# Reviewing a minibinder against a Fido domain-containing protein

Target, a Fido domain-containing protein from Streptomycetaceae: MDEDDIGYLLGEAATVREHSLLQSALGRPRASVFGADAYPDVWTKAVALGESLSRNHPMTDRNKRTAFESMLLFLDYNQQPYTDPHPDAAVDFVLRLAQGGYAGQLPDAVADFRRMVGASE

Starting binder, 89 residues: SDELFDTMMDMRRYMRKVLRVLNANPGHKEIVEKYRKEVLEIFIGILIVFLGAMSGVLNEEEAMEKIEKIRERQEKNLDLEEIKEELSQ

Here is the predicted structure of the unmutated complex.
Amino acid sequence: MDEDDIGYLLGEAATVREHSLLQSALGRPRASVFGADAYPDVWTKAVALGESLSRNHPMTDRNKRTAFESMLLFLDYNQQPYTDPHPDAAVDFVLRLAQGGYAGQLPDAVADFRRMVGASE
Amino acid sequence: SDELFDTMMDMRRYMRKVLRVLNANPGHKEIVEKYRKEVLEIFIGILIVFLGAMSGVLNEEEAMEKIEKIRERQEKNLDLEEIKEELSQ
Repeated sequence: MDEDDIGYLLGEAATVREHSLLQSALGRPRASVFGADAYPDVWTKAVALGESLSRNHPMTDRNKRTAFESMLLFLDYNQQPYTDPHPDAAVDFVLRLAQGGYAGQLPDAVADFRRMVGASE
Repeated sequence: SDELFDTMMDMRRYMRKVLRVLNANPGHKEIVEKYRKEVLEIFIGILIVFLGAMSGVLNEEEAMEKIEKIRERQEKNLDLEEIKEELSQ
């Protein structure tokens, strides 16, 4: 099975199948990036995606920006409005995610992410 | 490399443009869902290449080769002018 076969399967798969393939690729069992399983809303899913992409502690600024851009594209895909943040804030946020700076407190990371992109409540 | 990162960023920016066009045309459900499916496949492909490069499973040359194939797919299947034409009937 080659990359084209995987891409085809993802295109026909339910959201759960897409999670399973990303979970396998990310090396994180039961990560629910695109589904409704462990993460109840789009903001929590976006942060979980960003955390999965940033698990490698020695990340360059480019890799941090790439992880953050992926979080924004996920919001776009899910039709969630936001305001683009300053690029330096994105690097600092991803660095804190990667270093465990939220101590497994996803609601705190979500609150910071929402504030950065102008979506605080 | 800088080239790999820049290519990934350009591809994401283009997909944002595509999604904005699709989101503005909710009455064309079948066309919109066709292209959203393609956006998702390309998005997942980019994530896999990014993780492969970061983990060392893919070296720089392998990562660039894979990302260029996905970019070609994006250009072929997510042509913004074709999408706008389909949505305009």

Two binder helices form the starting interface. Helix 1 crosses target Leu73 and runs past the charged Arg62, Glu69, Asp76 and Asp84. Helix 2 covers a more hydrophobic target surface that includes Ala25, Phe34, Leu53, Phe74 and Tyr77. All structures and binding effects here are computed, and confirming them would take experiments.

## Leucine 51 to aspartate, methionine 54 to arginine

Predicted affinity decreases with these mutations. Binder Leu51 rests against target Ala25 and Leu53, whereas Asp51 puts a negative charge near target Glu18. Arg54, replacing a loosely engaged methionine, hydrogen-bonds to the target backbone at Ser52 and Leu53 in a shifted pose. Repulsion and lost hydrophobic contact may outweigh those bonds.

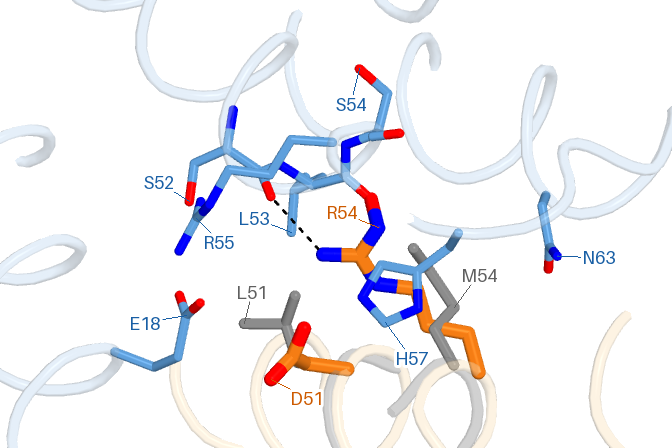
Leucine 51 to aspartate and methionine 54 to arginine near target Glu18, Leu53 and His57, with old side chains gray, new ones orange and target residues blue. Each close-up shows one of several predicted models, with close polar atoms joined by dashes; a bond that most other predictions lack is treated as absent in the text.

## Methionine 15 to phenylalanine, isoleucine 44 to alanine

This pair is predicted to be damaging relative to the starting design. Binder Phe15 meets target Leu73 as methionine does, while Ala44 gives up isoleucine's contact with target Phe34. Either the bulkier ring or the shortened side chain could be responsible.

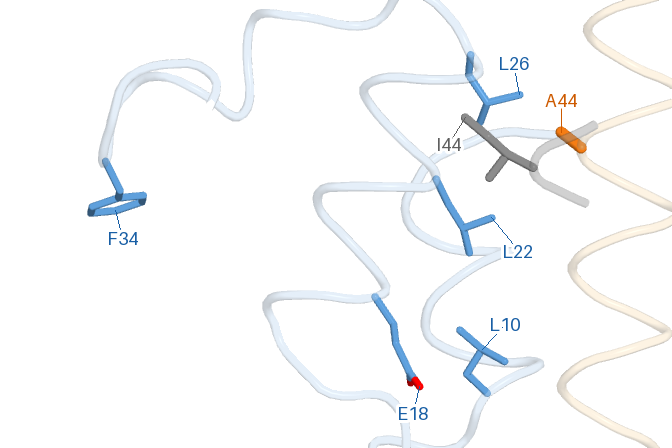
Isoleucine 44 to alanine near target Leu26 and Phe34.

## Glutamate 33 to lysine

The charge reversal is predicted to be tolerated. Neither side chain makes lasting contact with the target, which probably explains the lack of effect. The starting sequence remains the best design so far.

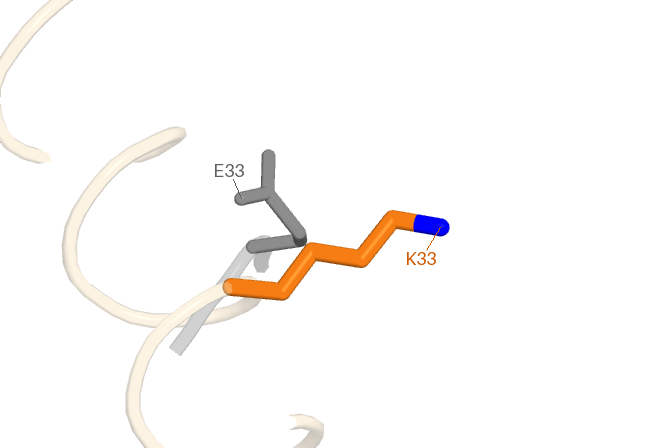
Glutamate 33 to lysine, with no target residue near enough to show.

## Arginine 16 to tyrosine, leucine 40 to phenylalanine

Predicted affinity is lower for this variant. Binder Arg16 forms salt bridges with target Asp76 and Asp84 and a hydrogen bond to Tyr82; neutral tyrosine merely lies against Asp76. Binder Phe40 keeps target Tyr77 but loses Phe34. Lost charge pairing is a plausible cause, though the mutations are not separated.

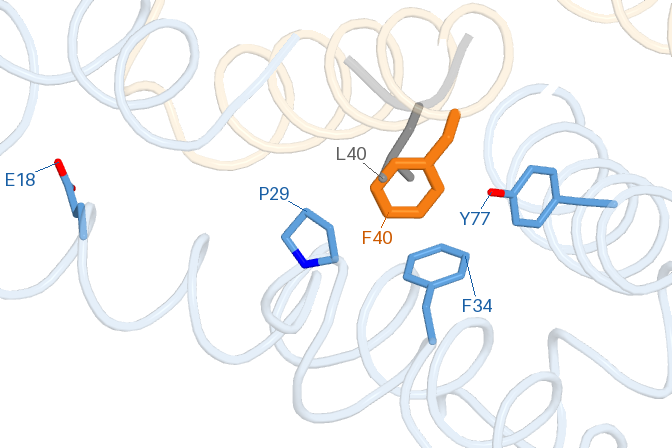
Leucine 40 to phenylalanine beside target Phe34 and Tyr77.

## Serine 1 to tryptophan, phenylalanine 43 to tryptophan

Here predicted affinity decreases sharply. Binder position 1 has little contact either way. Phe43 sits among target Phe34, Ser70, Leu73 and Phe74, and Trp43 exchanges Phe34 and Ser70 for Leu49 and Tyr77. The binder moves, suggesting that the larger ring fits the original arrangement poorly.

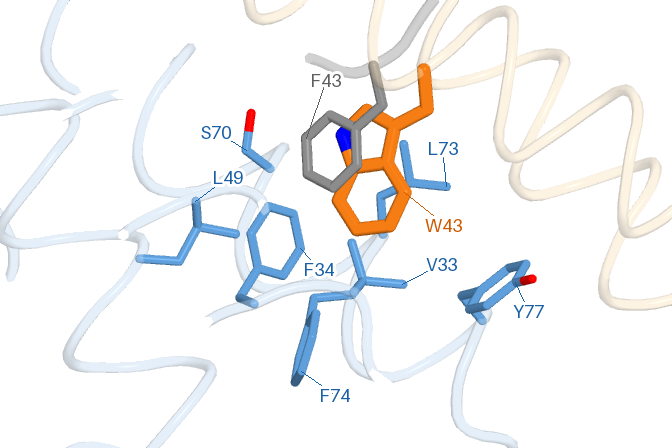
Phenylalanine 43 to tryptophan among target Leu49, Leu73, Phe74 and Tyr77.

## Leucine 19 to valine, phenylalanine 43 to leucine

Shrinking both side chains is predicted to be damaging. Binder Val19 no longer reaches target Asp76 and Tyr77, which Leu43 now touches in place of phenylalanine's partners. The repositioned binder also loses contacts made by its Met15, Arg36 and Leu47, so one or both original residues probably help seat the helices.

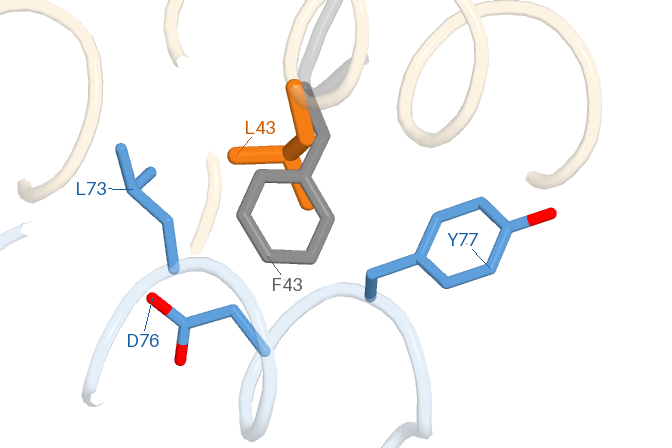
Phenylalanine 43 to leucine near target Leu73, Asp76 and Tyr77, with the old binder overlaid on the new pose.

## Leucine 19 to phenylalanine

This single mutation lowers predicted affinity. Binder Phe19 retains target Asp76 and Tyr77 and adds Leu73, so the contacts do not explain the decrease. A rigid ring may fit less comfortably than leucine.

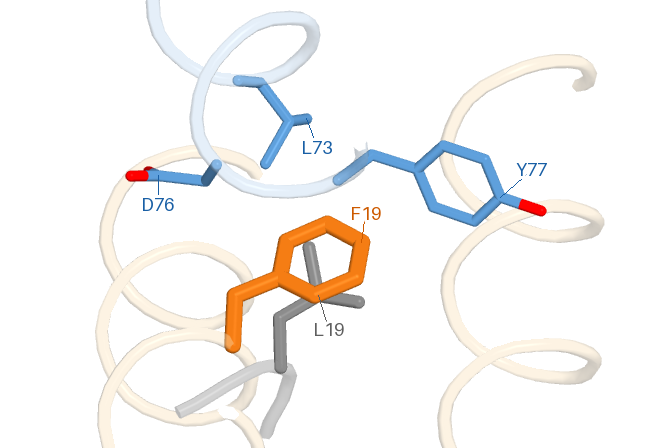
Leucine 19 to phenylalanine beside target Leu73, Asp76 and Tyr77.

## Glutamate 82 to lysine

Predicted affinity is essentially unchanged. Binder position 82, in helix 4, does not engage the target with either charge. A salt bridge appears elsewhere, between binder Arg20 and target Asp76, without evident benefit, and the mutation is not kept.

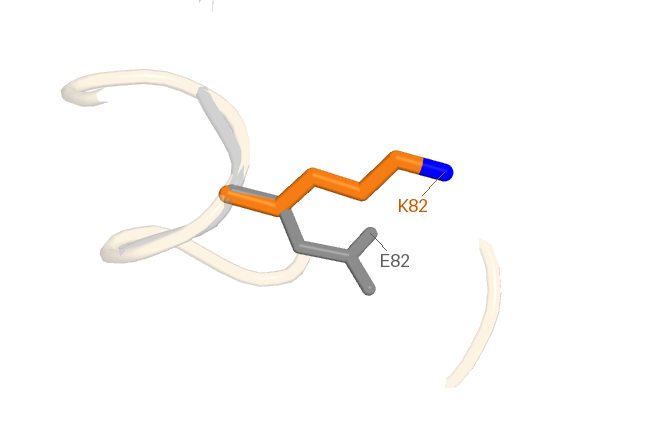
Glutamate 82 to lysine, with the old binder overlaid on the new pose and no target residue nearby.

## Isoleucine 44 to glutamate

Glutamate is predicted to be tolerated, but is not carried forward. Binder position 44 loses its contact with target Phe34, which therefore seems dispensable. That weakens the case for blaming the same loss in the earlier Phe15 and Ala44 variant.

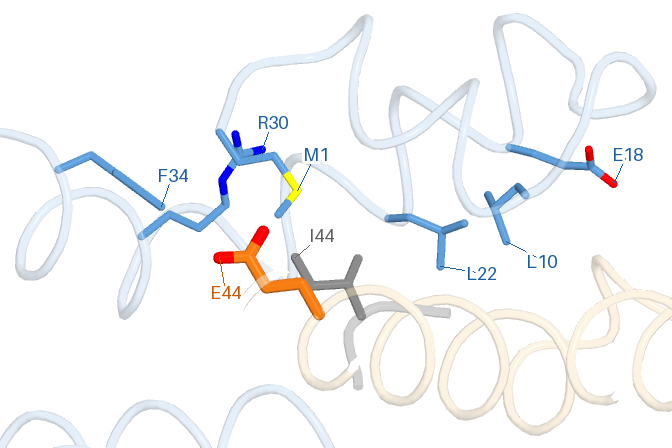
Isoleucine 44 to glutamate near target Arg30 and Phe34.

## Methionine 15 to glutamate, phenylalanine 43 to tryptophan

Against the starting design, predicted affinity is lower. Binder Glu15 still touches target Leu73, but places a charge against a hydrophobic side chain. Trp43 again loses target Phe34 and Ser70. Both tryptophan variants point toward phenylalanine as the better fit, although neither isolates position 43.

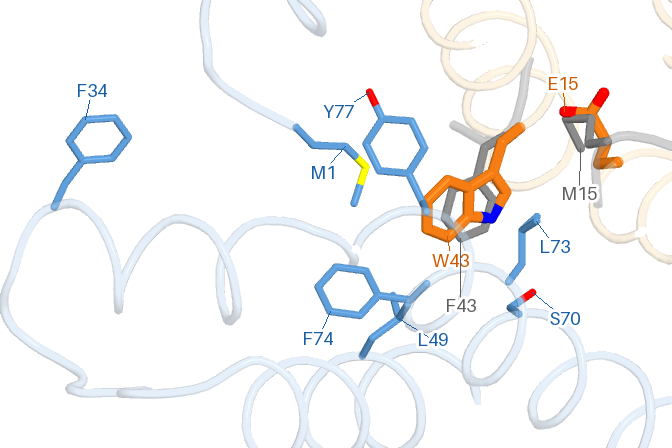
Methionine 15 to glutamate and phenylalanine 43 to tryptophan near target Leu73, Phe74 and Tyr77.

## Leucine 47 to phenylalanine

This mutation alone is predicted to be severely damaging. Binder Phe47 keeps leucine's contact with target Leu53 and adds Leu22, but the pose changes and binder Phe50 and Leu51 both leave Leu53. The ring appears to act as a wedge, displacing its neighbours.

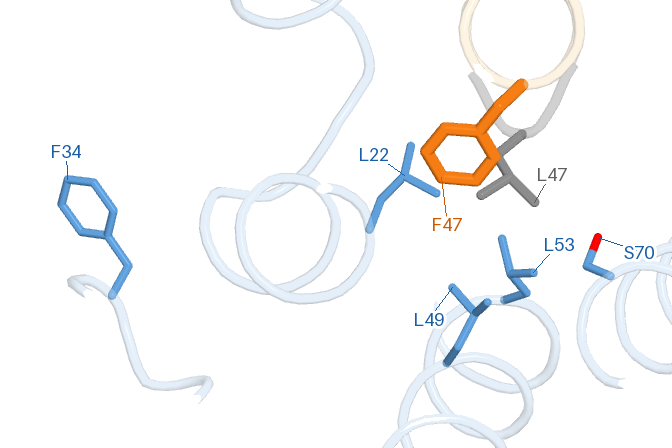
Leucine 47 to phenylalanine beside target Leu22, Leu49 and Leu53.

## Methionine 15 to valine, leucine 47 to tryptophan

Predicted affinity is far lower with this pair. Binder Val15 only grazes target Leu73, while Trp47 reaches beyond target Leu53 to Leu22, Leu49 and Ser70 as the binder shifts. Together with Phe47, this suggests that extra contacts cannot compensate for excess bulk here, though valine may also contribute.

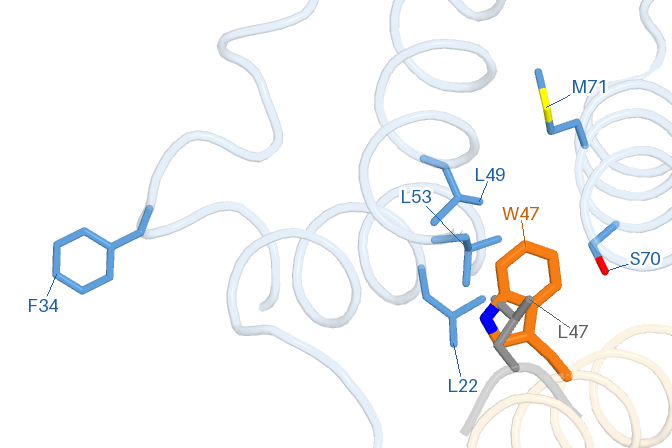
Leucine 47 to tryptophan among target Leu22, Leu49, Leu53 and Ser70.

## Glutamate 41 to aspartate

Shortening the acidic side chain leaves predicted affinity about the same. Binder Glu41 just brushes target Tyr8, and Asp41 has no consistent partner, so there is probably little to lose. The mutation is not retained.

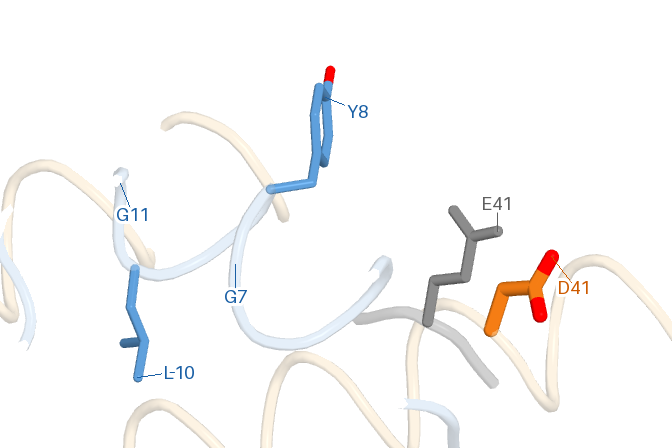
Glutamate 41 to aspartate near target Tyr8 and Leu10.

## Glutamate 41 to glutamine, isoleucine 44 to tyrosine

The combination is predicted to be tolerated. Binder Gln41 stays peripheral, while Tyr44 trades target Phe34 for Met1, Ile6, Leu26 and Arg30. This broader contact brings no clear gain, and the starting sequence is still the best design so far.

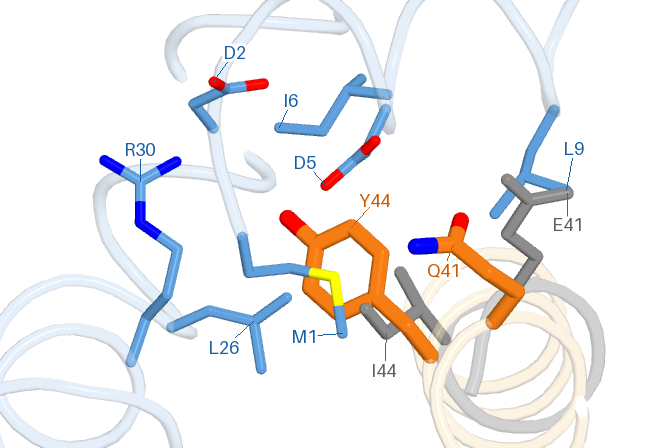
Glutamate 41 to glutamine and isoleucine 44 to tyrosine near target Met1, Ile6, Leu26 and Arg30.

## Methionine 9 to lysine

Predicted affinity increases, making this variant the best design so far. Binder Met9 lies against target Glu69; Lys9 touches it only lightly but brings a complementary charge, so longer-range attraction may help. Binder Arg20 also gains a salt bridge to target Asp76, and binder Asn23 a hydrogen bond to that residue's backbone. Each has appeared in a variant with unchanged predicted affinity, so neither alone explains the gain.

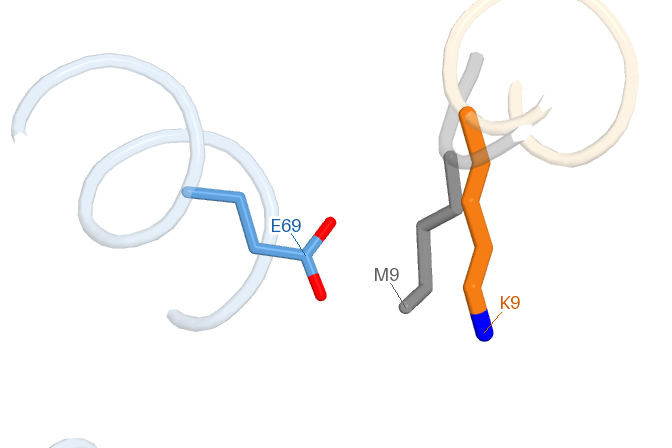
Methionine 9 to lysine beside target Glu69.

## Arginine 12 to leucine, arginine 36 to lysine

Added to the Lys9 design, these mutations are predicted to be advantageous, and both are kept. Binder Arg12 gives up a salt bridge with target Glu69, and Leu12 nestles against Glu69, Ser70 and Leu73. Binder Lys36 preserves arginine's contact with target Tyr77 and the hydrogen bond to its backbone. Elsewhere, binder Asp6 gains a salt bridge with target Arg62. A better hydrophobic fit at position 12 is plausible, but the credit belongs to the pair.

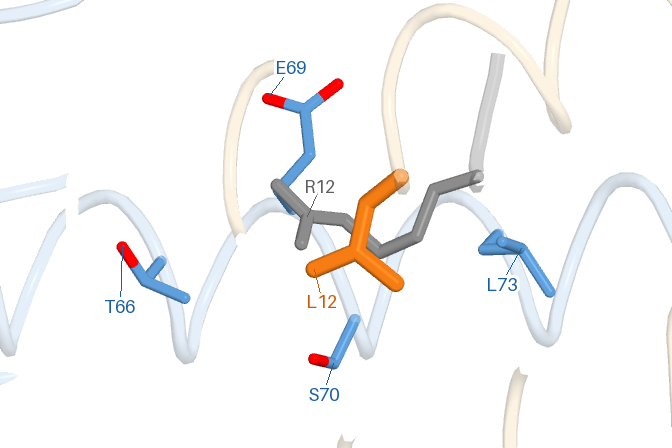
Arginine 12 to leucine beside target Thr66, Glu69, Ser70 and Leu73.

## The design with Lys9, Leu12 and Lys36

The best design overall carries these three mutations, and its predicted affinity is much higher than that of the starting binder.

Final sequence: SDELFDTMKDMLRYMRKVLRVLNANPGHKEIVEKYKKEVLEIFIGILIVFLGAMSGVLNEEEAMEKIEKIRERQEKNLDLEEIKEELSQ

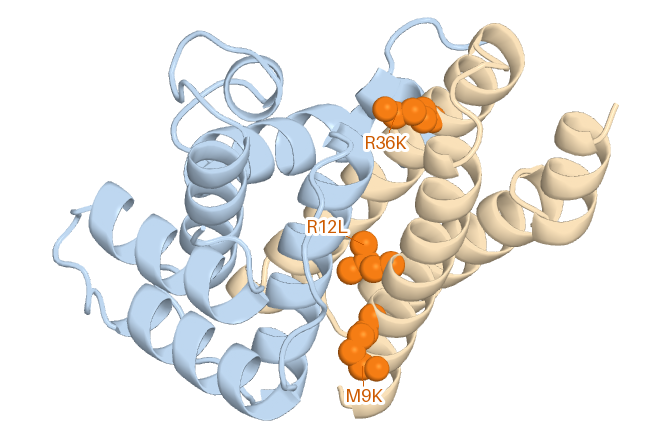
The final complex, with the target pale blue, the binder pale orange and the mutated side chains as orange spheres.

## What this target wants from a binder

The predictions favor a hydrophobic centre of closely fitted side chains. Binder Leu12, Met15, Leu19 and Phe43 gather around target Leu73, while binder Leu47, Phe50 and Leu51 cover target Leu53. Binder Lys36 and Leu40 meet target Tyr77.

Around that centre, they favor complementary charge. Binder Lys9, Arg13, Arg16 and Arg20 face the acidic patch of target Glu69, Asp76 and Asp84, and binder Asp2 and Asp6 pair with target Arg62. Binder positions 33, 41, 44 and 82 accept some changes without predicted benefit.

The clearest changes to avoid are aromatic replacements for binder Leu47 and, less severely, Leu19. Paired mutations also argue, with less certainty, against resizing Phe43, removing the charge of Arg16, or placing acidic residues at positions 15 and 51. In these models, preserving the fit of the helices matters more than adding contacts with larger side chains.